# Minibinder mutants against precorrin-2 dehydrogenase

The target is bacterial precorrin-2 dehydrogenase.

Target sequence: MDTYPIGLIGLENRRVVVIGGGSVAARKVSGLLDAGARVEVISPYICEKIRTLAGSGSVLMIERAYQPGDLTGAFLAIAATDDPAANHAVWEEANIANCQINVVDDPKHSTFILPAVIRRGDVTISISTGGASPALARRLREKLEPAIVPEYAELAQILAELRPDLIKEFPSEQERLSVVSRIIDSDLLRMIGQEGSASAREYARKLISDRNDSIVEDRT

Starting binder sequence: MKIEIKIEEYDRERLRATVITVKLGDTRYRYTYYAKKLTGRRVLVIYDKKKNESVIIDLNKLQ

Co-folded model of the target and the binder:
Amino acid sequence: MDTYPIGLIGLENRRVVVIGGGSVAARKVSGLLDAGARVEVISPYICEKIRTLAGSGSVLMIERAYQPGDLTGAFLAIAATDDPAANHAVWEEANIANCQINVVDDPKHSTFILPAVIRRGDVTISISTGGASPALARRLREKLEPAIVPEYAELAQILAELRPDLIKEFPSEQERLSVVSRIIDSDLLRMIGQEGSASAREYARKLISDRNDSIVEDRT
Amino acid sequence: MKIEIKIEEYDRERLRATVITVKLGDTRYRYTYYAKKLTGRRVLVIYDKKKNESVIIDLNKLQ
């Protein structure tokens, strides 16, 4: 199944509906909340995990079965019940409403997939098997997650802060890429973790100043 | 063979839906009529529970 990976922005401003209240629905709700969504959950029974997530105020719980019309104005819908006929009814409405839908374990009736995600601040890594094996995608995420240390969140933030100065000091795109690559490959990541944010920012700015005076080869 | 018919009506802000569930022997059908209030579009969905499949018919395109 061919897919095109995209990042959706502004989900807090869109209606996102999850039909289902079990453990599968809970994982979908958790992932959507991590992306900044406000989520409506519609199910006769809503599990404790979802109730705990709702304590943050980002989940609206509607304790009844799905009914036609529940997807009115929805940007995204997820059908995550254990009843195939109920999931299909949700798909029918989504199709009529031109609403994007994921039907759990049913890629034929899904218009998007929910990949496994590693998130470190604004840095995201998504892992998808194109719907072939959600379990494989999850296992790959678990294997890769330790290698993507939490300090990457701050590294990305520091690089974003430096970007205006880098554009000003290095008008050539090739020179900027070289300087940025050397900052990424520097000791900066270790310094974020061990010496703190202020020291790391000072070090990064010194790297820019020193490189402006000469050509510096990458370290290996 | 026993025929059982159930009718449910849902009237929402932007959508009216009439769900008709028909059970004919071992075959069980659900017919859902949608009327979209803003566009006037009318759609009939025919769901066959035995196959877990639907046919979607745009009623505005019938002549």

Every structure and outcome here comes from computational prediction, and none has been measured in an experiment.

## 1. Y10F/I20V

The starting design serves as the template, the best design so far. Its Y10, on strand 1, rests against target Q67 and P68, while its I20, on strand 2, has no consistent partner. Predicted affinity decreases, and the mutant cannot be placed reliably on the target. The missing hydroxyl and the shorter side chain are both possible causes.

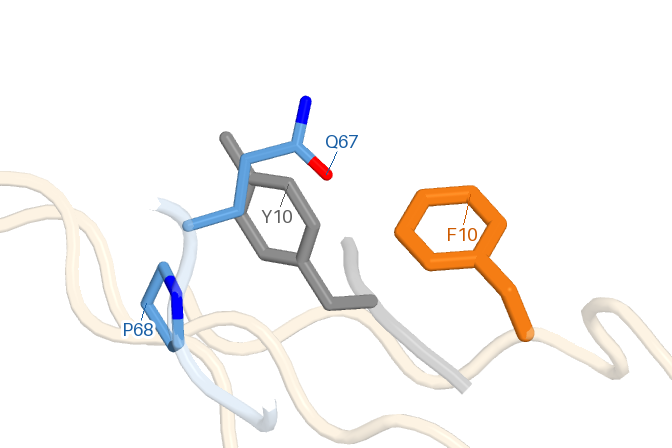
Y10F overlaid on the template's pose, with the old side chain gray, the new one orange, and target Q67 and P68 blue. Here and below, any dashes link polar atoms that lie close in one sampled model; the text follows the consensus of the predictions, so the two can differ.

## 2. R30G/V43K

Binder R30, on strand 3, forms a salt bridge with target E92, and binder V43, on strand 4, lies against target I96. Predicted affinity drops sharply, leaving no dependable binding mode. Glycine cannot pair with a carboxylate and lysine is a poor partner for isoleucine, so either edit could be responsible.

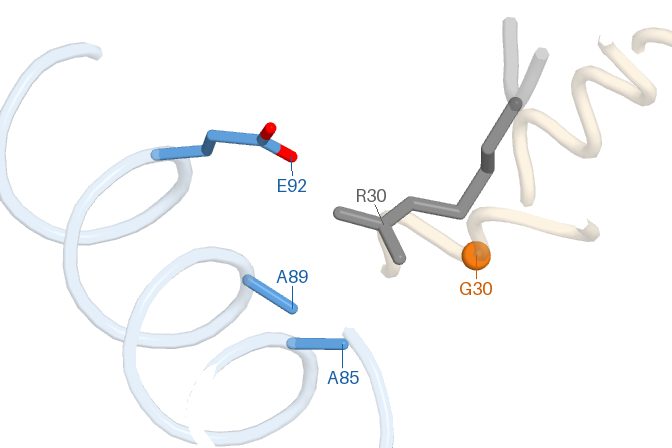
R30G overlaid on the template's pose, near target A85, A89 and E92.

## 3. Y10F/I20V/K36L

The first mutant's edits return alongside one at binder K36, a strand 3 residue that grazes target I96 and A97. A large decrease in predicted affinity follows. The placement is uncertain, so contacts offer no explanation.

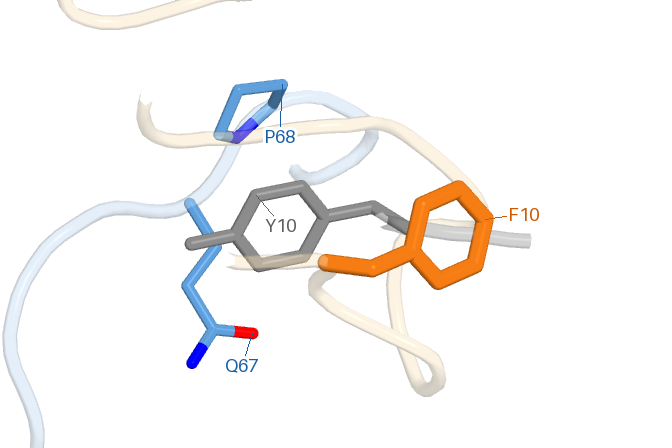
Y10F from the triple mutant, superimposed on the template's pose beside target Q67 and P68.

## 4. Y10F

This edit removes only the hydroxyl from the ring facing target Q67 and P68. Predicted affinity falls steeply, with no convincing arrangement of the complex. The hydroxyl seems to matter in this template, although tyrosine's packing contacts do not show why.

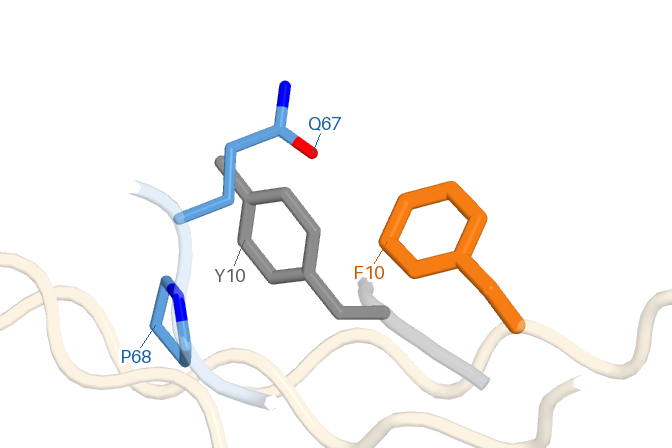
Y10F alone, superimposed on the template's pose beside target Q67 and P68.

## 5. V45F/N52Y/I56L

Binder V45, on strand 4, touches target E92 and I96. On strand 5, N52 skims target P84, A85 and H88, and I56 meets target W91 and N95. The mutant has far lower predicted affinity and no settled position. Two added rings may crowd the target's helix, though the leucine could also contribute.

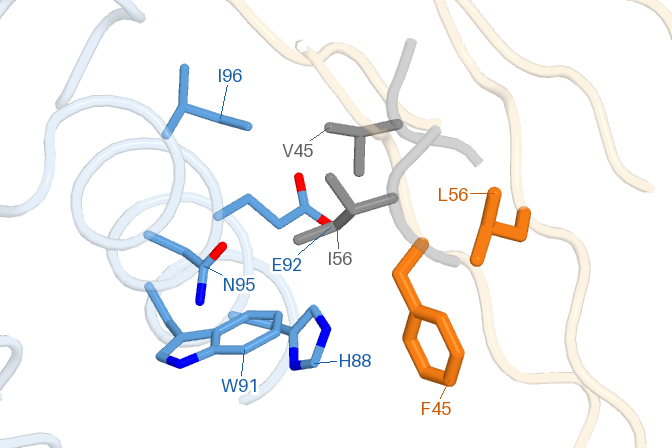
V45F and I56L overlaid on the template's pose, with target H88, W91, E92, N95 and I96.

## 6. R12W/Y47S

Binder loop residue R12 hydrogen-bonds to target Q67 and the P68 backbone, touches G69 and forms a salt bridge with D70, close to the like charge of target R64. Binder Y47, on strand 4, covers target A85 and H88. Predicted affinity decreases greatly. No trustworthy complex emerges, plausibly because a polar network and an aromatic contact are removed together.

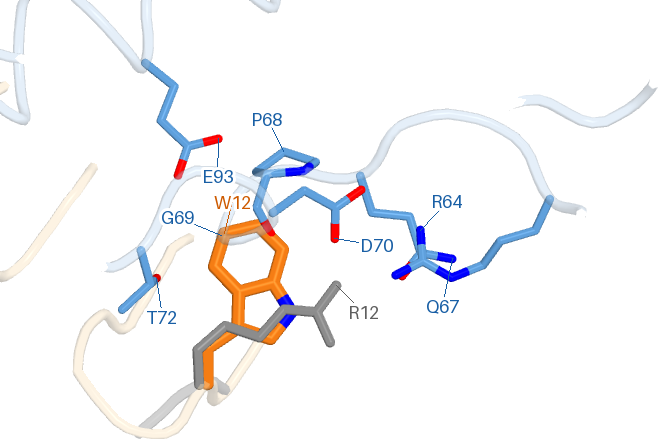
R12W overlaid on the template's pose, among target residues including R64, Q67, P68, G69 and D70.

## 7. R12Y

Tyrosine replaces the binder arginine that engages the target's Q67–D70 loop. The loss of predicted affinity is large, and the binding mode is unresolved. A rigid aromatic ring may fit poorly against this loop.

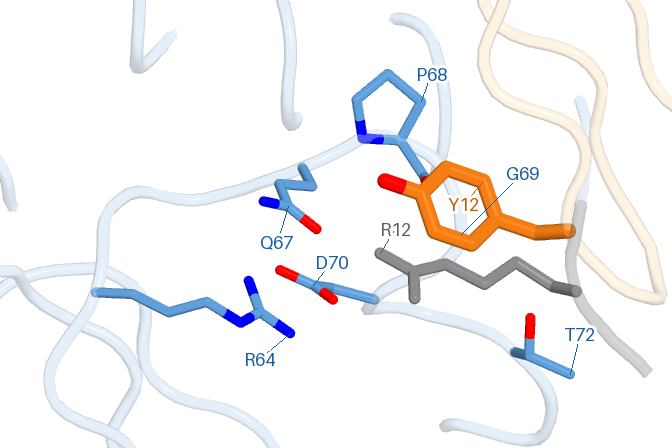
R12Y overlaid on the template's pose, with target R64, Q67, P68, G69, D70 and T72.

## 8. R30V/Y34R/E53H

On binder strand 3, R30 pairs with target E92, and Y34 lies against target E93 and I96. Binder E53, on strand 5, only brushes target H88. Predicted affinity goes down, with no reliable placement. Losing the salt bridge or the ring's packing could explain this, but neither is tested alone.

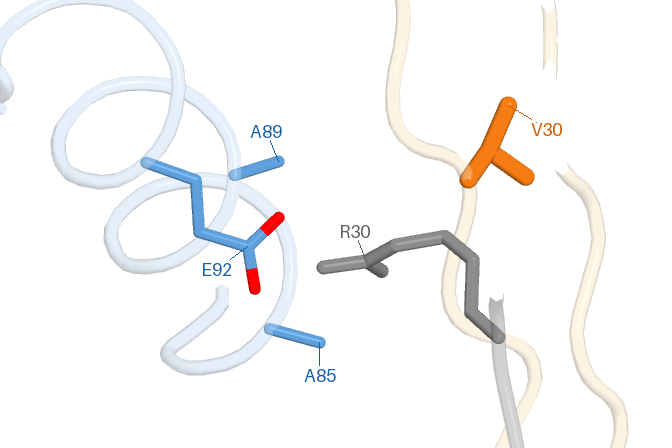
R30V superimposed on the template's pose, near target A85, A89 and E92.

## 9. L15M/V43R

Binder L15, on strand 2, makes glancing contact with target G69 and E93, while binder V43 sits against target I96. Predicted affinity is much lower and the geometry is uncertain. As in mutant 2, a long, charged side chain at position 43 may suit its nonpolar partner badly, though both mutants carry another edit.

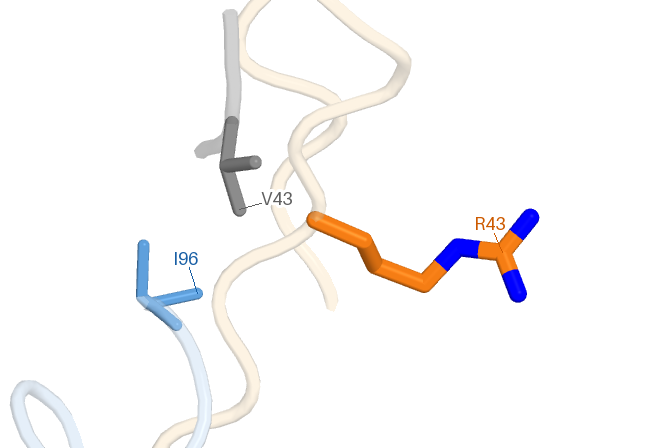
V43R superimposed on the template's pose beside target I96.

## 10. Y10F/R12L/K36L

Binder Y10 and R12 both face the target's Q67–D70 loop, and binder K36 just reaches target I96 and A97. Predicted affinity increases, and this mutant becomes the template.

F10 retains the contacts with target Q67 and P68, L12 touches only target G69, and L36 settles against target I96. Elsewhere, binder N52 gains packing with target H88, while binder I56 loses it with target N95. A better hydrophobic match at position 36 may help. However, Y10F and K36L also appear in mutant 3, so their effect seems to depend on the surrounding sequence.

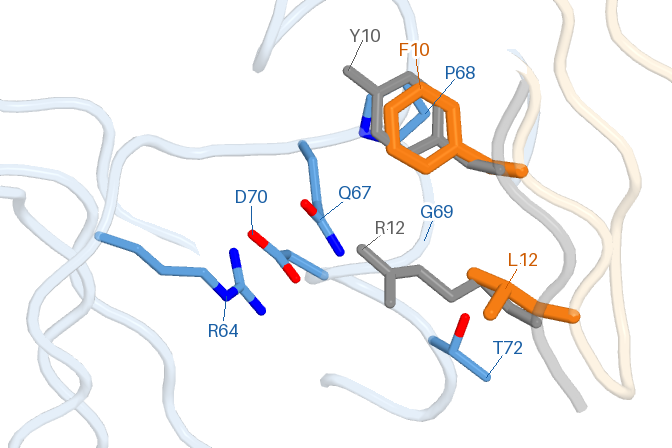
R12L and Y10F with target R64, Q67, P68, G69, D70 and T72.

## 11. Y47A

The binder tyrosine covering target A85 and H88 is cut back to alanine. Predicted affinity plunges, and the binder has no well-defined position. A methyl group is probably too small to replace the ring's packing against the helix.

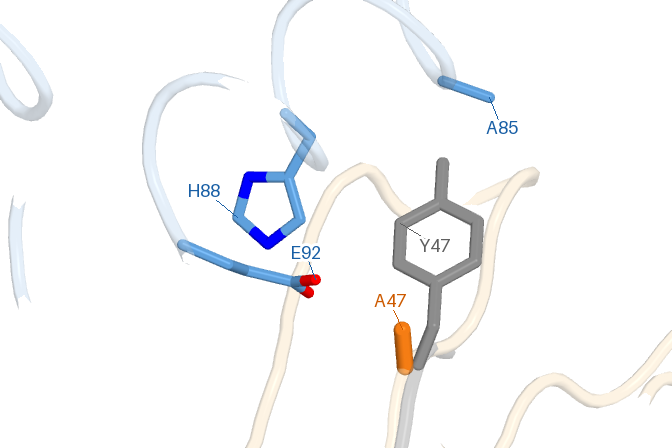
Y47A with target A85, H88 and E92.

## 12. L12F

Phenylalanine replaces the binder leucine that touches target G69. The result is a large decrease in predicted affinity, without a dependable complex. Together with the tryptophan and tyrosine mutants, this suggests that position 12 accommodates aromatic rings poorly.

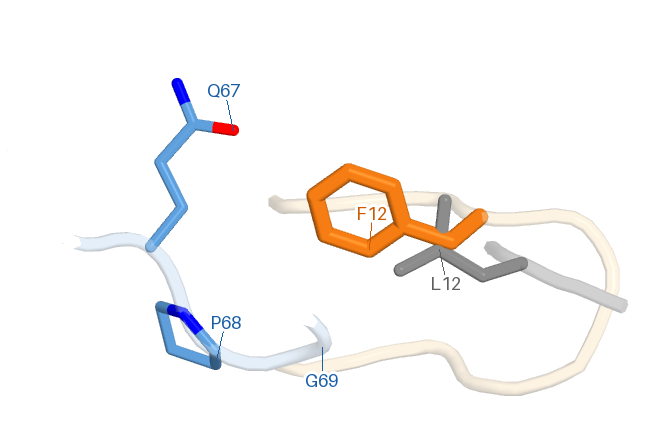
L12F with target Q67, P68 and G69.

## 13. F10I/L36M

Binder F10 lies against target Q67 and P68, and binder L36 against target I96. Predicted affinity falls a long way, and the new contacts cannot be assigned. Branched isoleucine may cover proline less well than a flat ring does, but its effect cannot be separated from the methionine's.

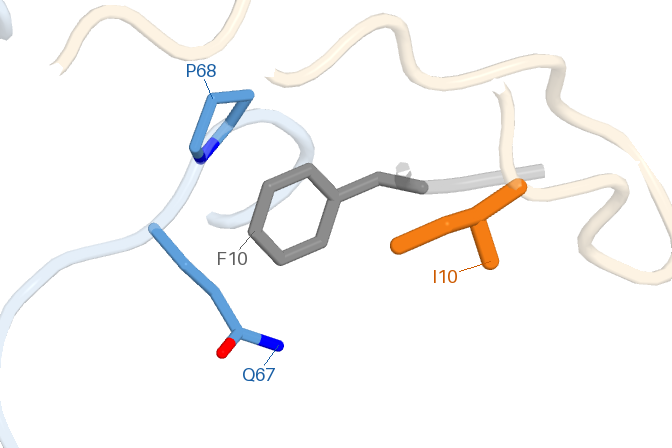
F10I overlaid on the template's pose beside target Q67 and P68.

## 14. K49V

Binder K49 sits in a loop and has no lasting contact with the target. Predicted affinity rises, so K49V joins the template. Valine has no consistent partner either, and the contacts leave the gain unexplained.

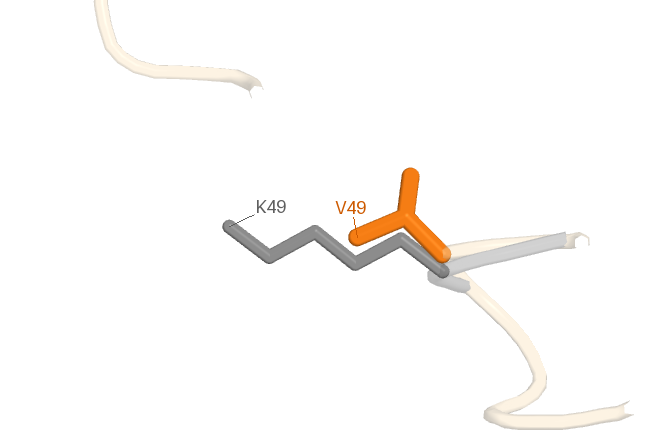
K49V, with no target residue near enough to draw.

## 15. L12R/R28E

Binder L12, which touches target G69, reverts to arginine. Binder R28, on strand 3 and without a regular target partner, switches charge. Predicted affinity increases, and both edits carry forward.

R12 keeps the contact with target G69 and regains the hydrogen bond to the P68 backbone and the salt bridge with D70, despite nearby target R64. E28 makes no stable contact. The restored polar bonds are a plausible cause, although the charge reversal may contribute.

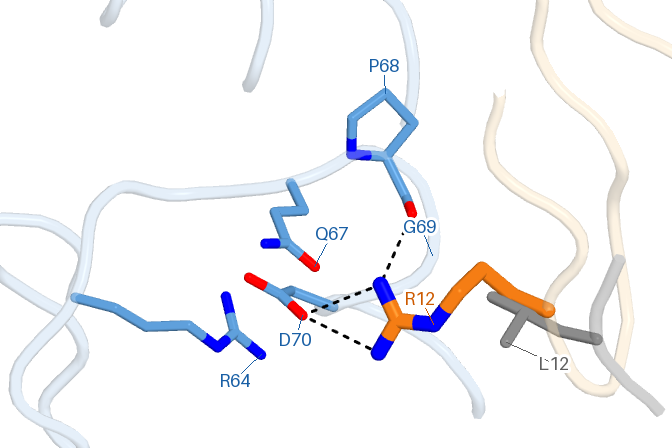
L12R with target R64, Q67, P68, G69 and D70.

## 16. A17I/R41M

Binder A17, on strand 2, touches target P68, and binder R41, on strand 4, hydrogen-bonds to the backbone of target I96. Predicted affinity decreases sharply.

I17 still meets target P68, but M41 has no steady partner. Binder R12 gains a hydrogen bond to target Q67, moves away from target R64, and loses its bonds to the P68 backbone and D70. The bulkier isoleucine may displace this arginine, and the bond lost at position 41 may add to the cost.

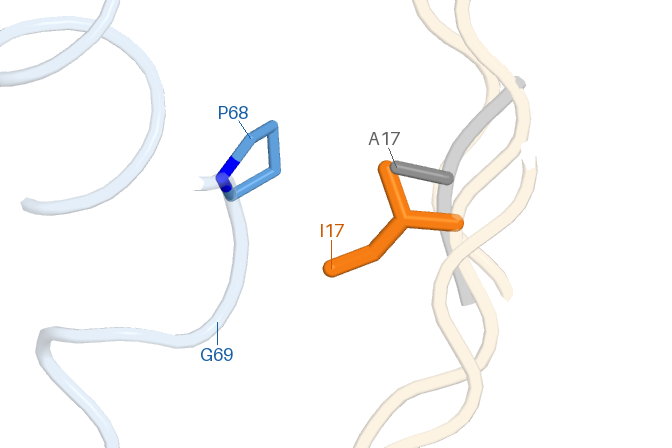
A17I with target P68 and G69.

## 17. L36V/V45N

Binder L36 rests on target I96, and binder V45 on target E92. Predicted affinity ends up far below the template's.

The binder shifts: V36 only grazes target I96, and binder L15 loses its packing with target P68. N45 stays against target E92 and adds a hydrogen bond to it, which apparently fails to offset the reduced nonpolar contact.

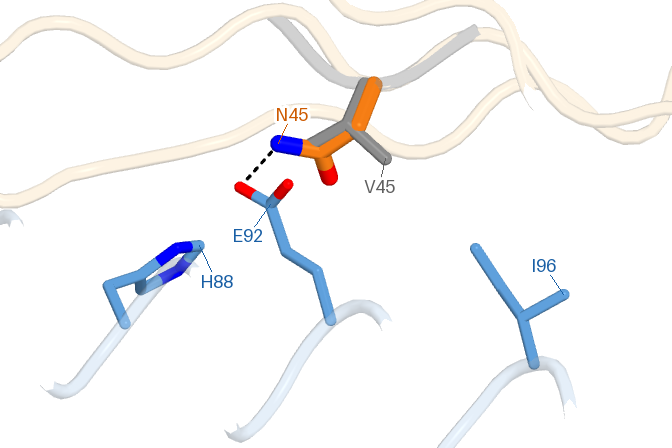
V45N with target H88, E92 and I96.

## The best design and what the target wants

Mutant 15 is the best overall, with far higher predicted affinity than the starting design. It differs from the start by Y10F/R28E/K36L/K49V.

Final binder sequence: MKIEIKIEEFDRERLRATVITVKLGDTEYRYTYYALKLTGRRVLVIYDVKKNESVIIDLNKLQ

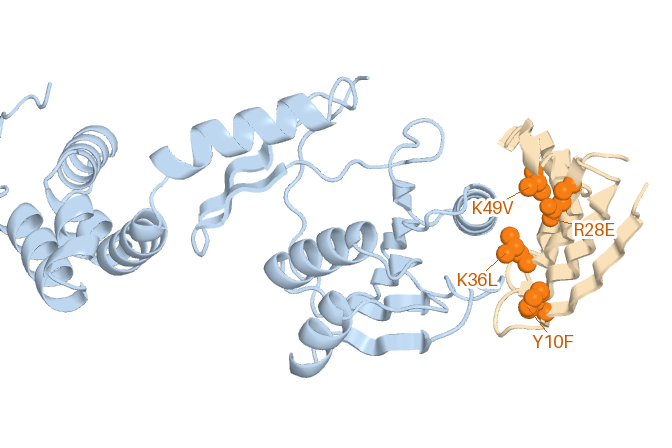
The whole final complex, with the target pale blue, the binder pale orange, and side chains that differ from the start as orange spheres.

At the target's Q67–D70 loop, the predictions favor a ring at binder position 10, with the choice of tyrosine or phenylalanine depending on the rest of the sequence. Arginine at 12 reaches target D70, though leucine is also tolerated. Binder L15 and the small A17 complete the packing around target P68.

Along the target's helix, they favor tyrosine at binder position 47 over target A85 and H88, arginine at 30 and a compact valine at 45 beside target E92, and isoleucine at 56 against target W91. Target I96 is best surrounded by the nonpolar surfaces of binder Y34, L36 and V43, with binder R41 bonding to its backbone.

The clearest things to avoid are aromatic residues at binder position 12 and truncation at 47. Evidence from combined edits also argues against positive charge at 43, added bulk at 17, a large or polar residue at 45, a shorter side chain at 36, and removal of the arginines at 30 and 41.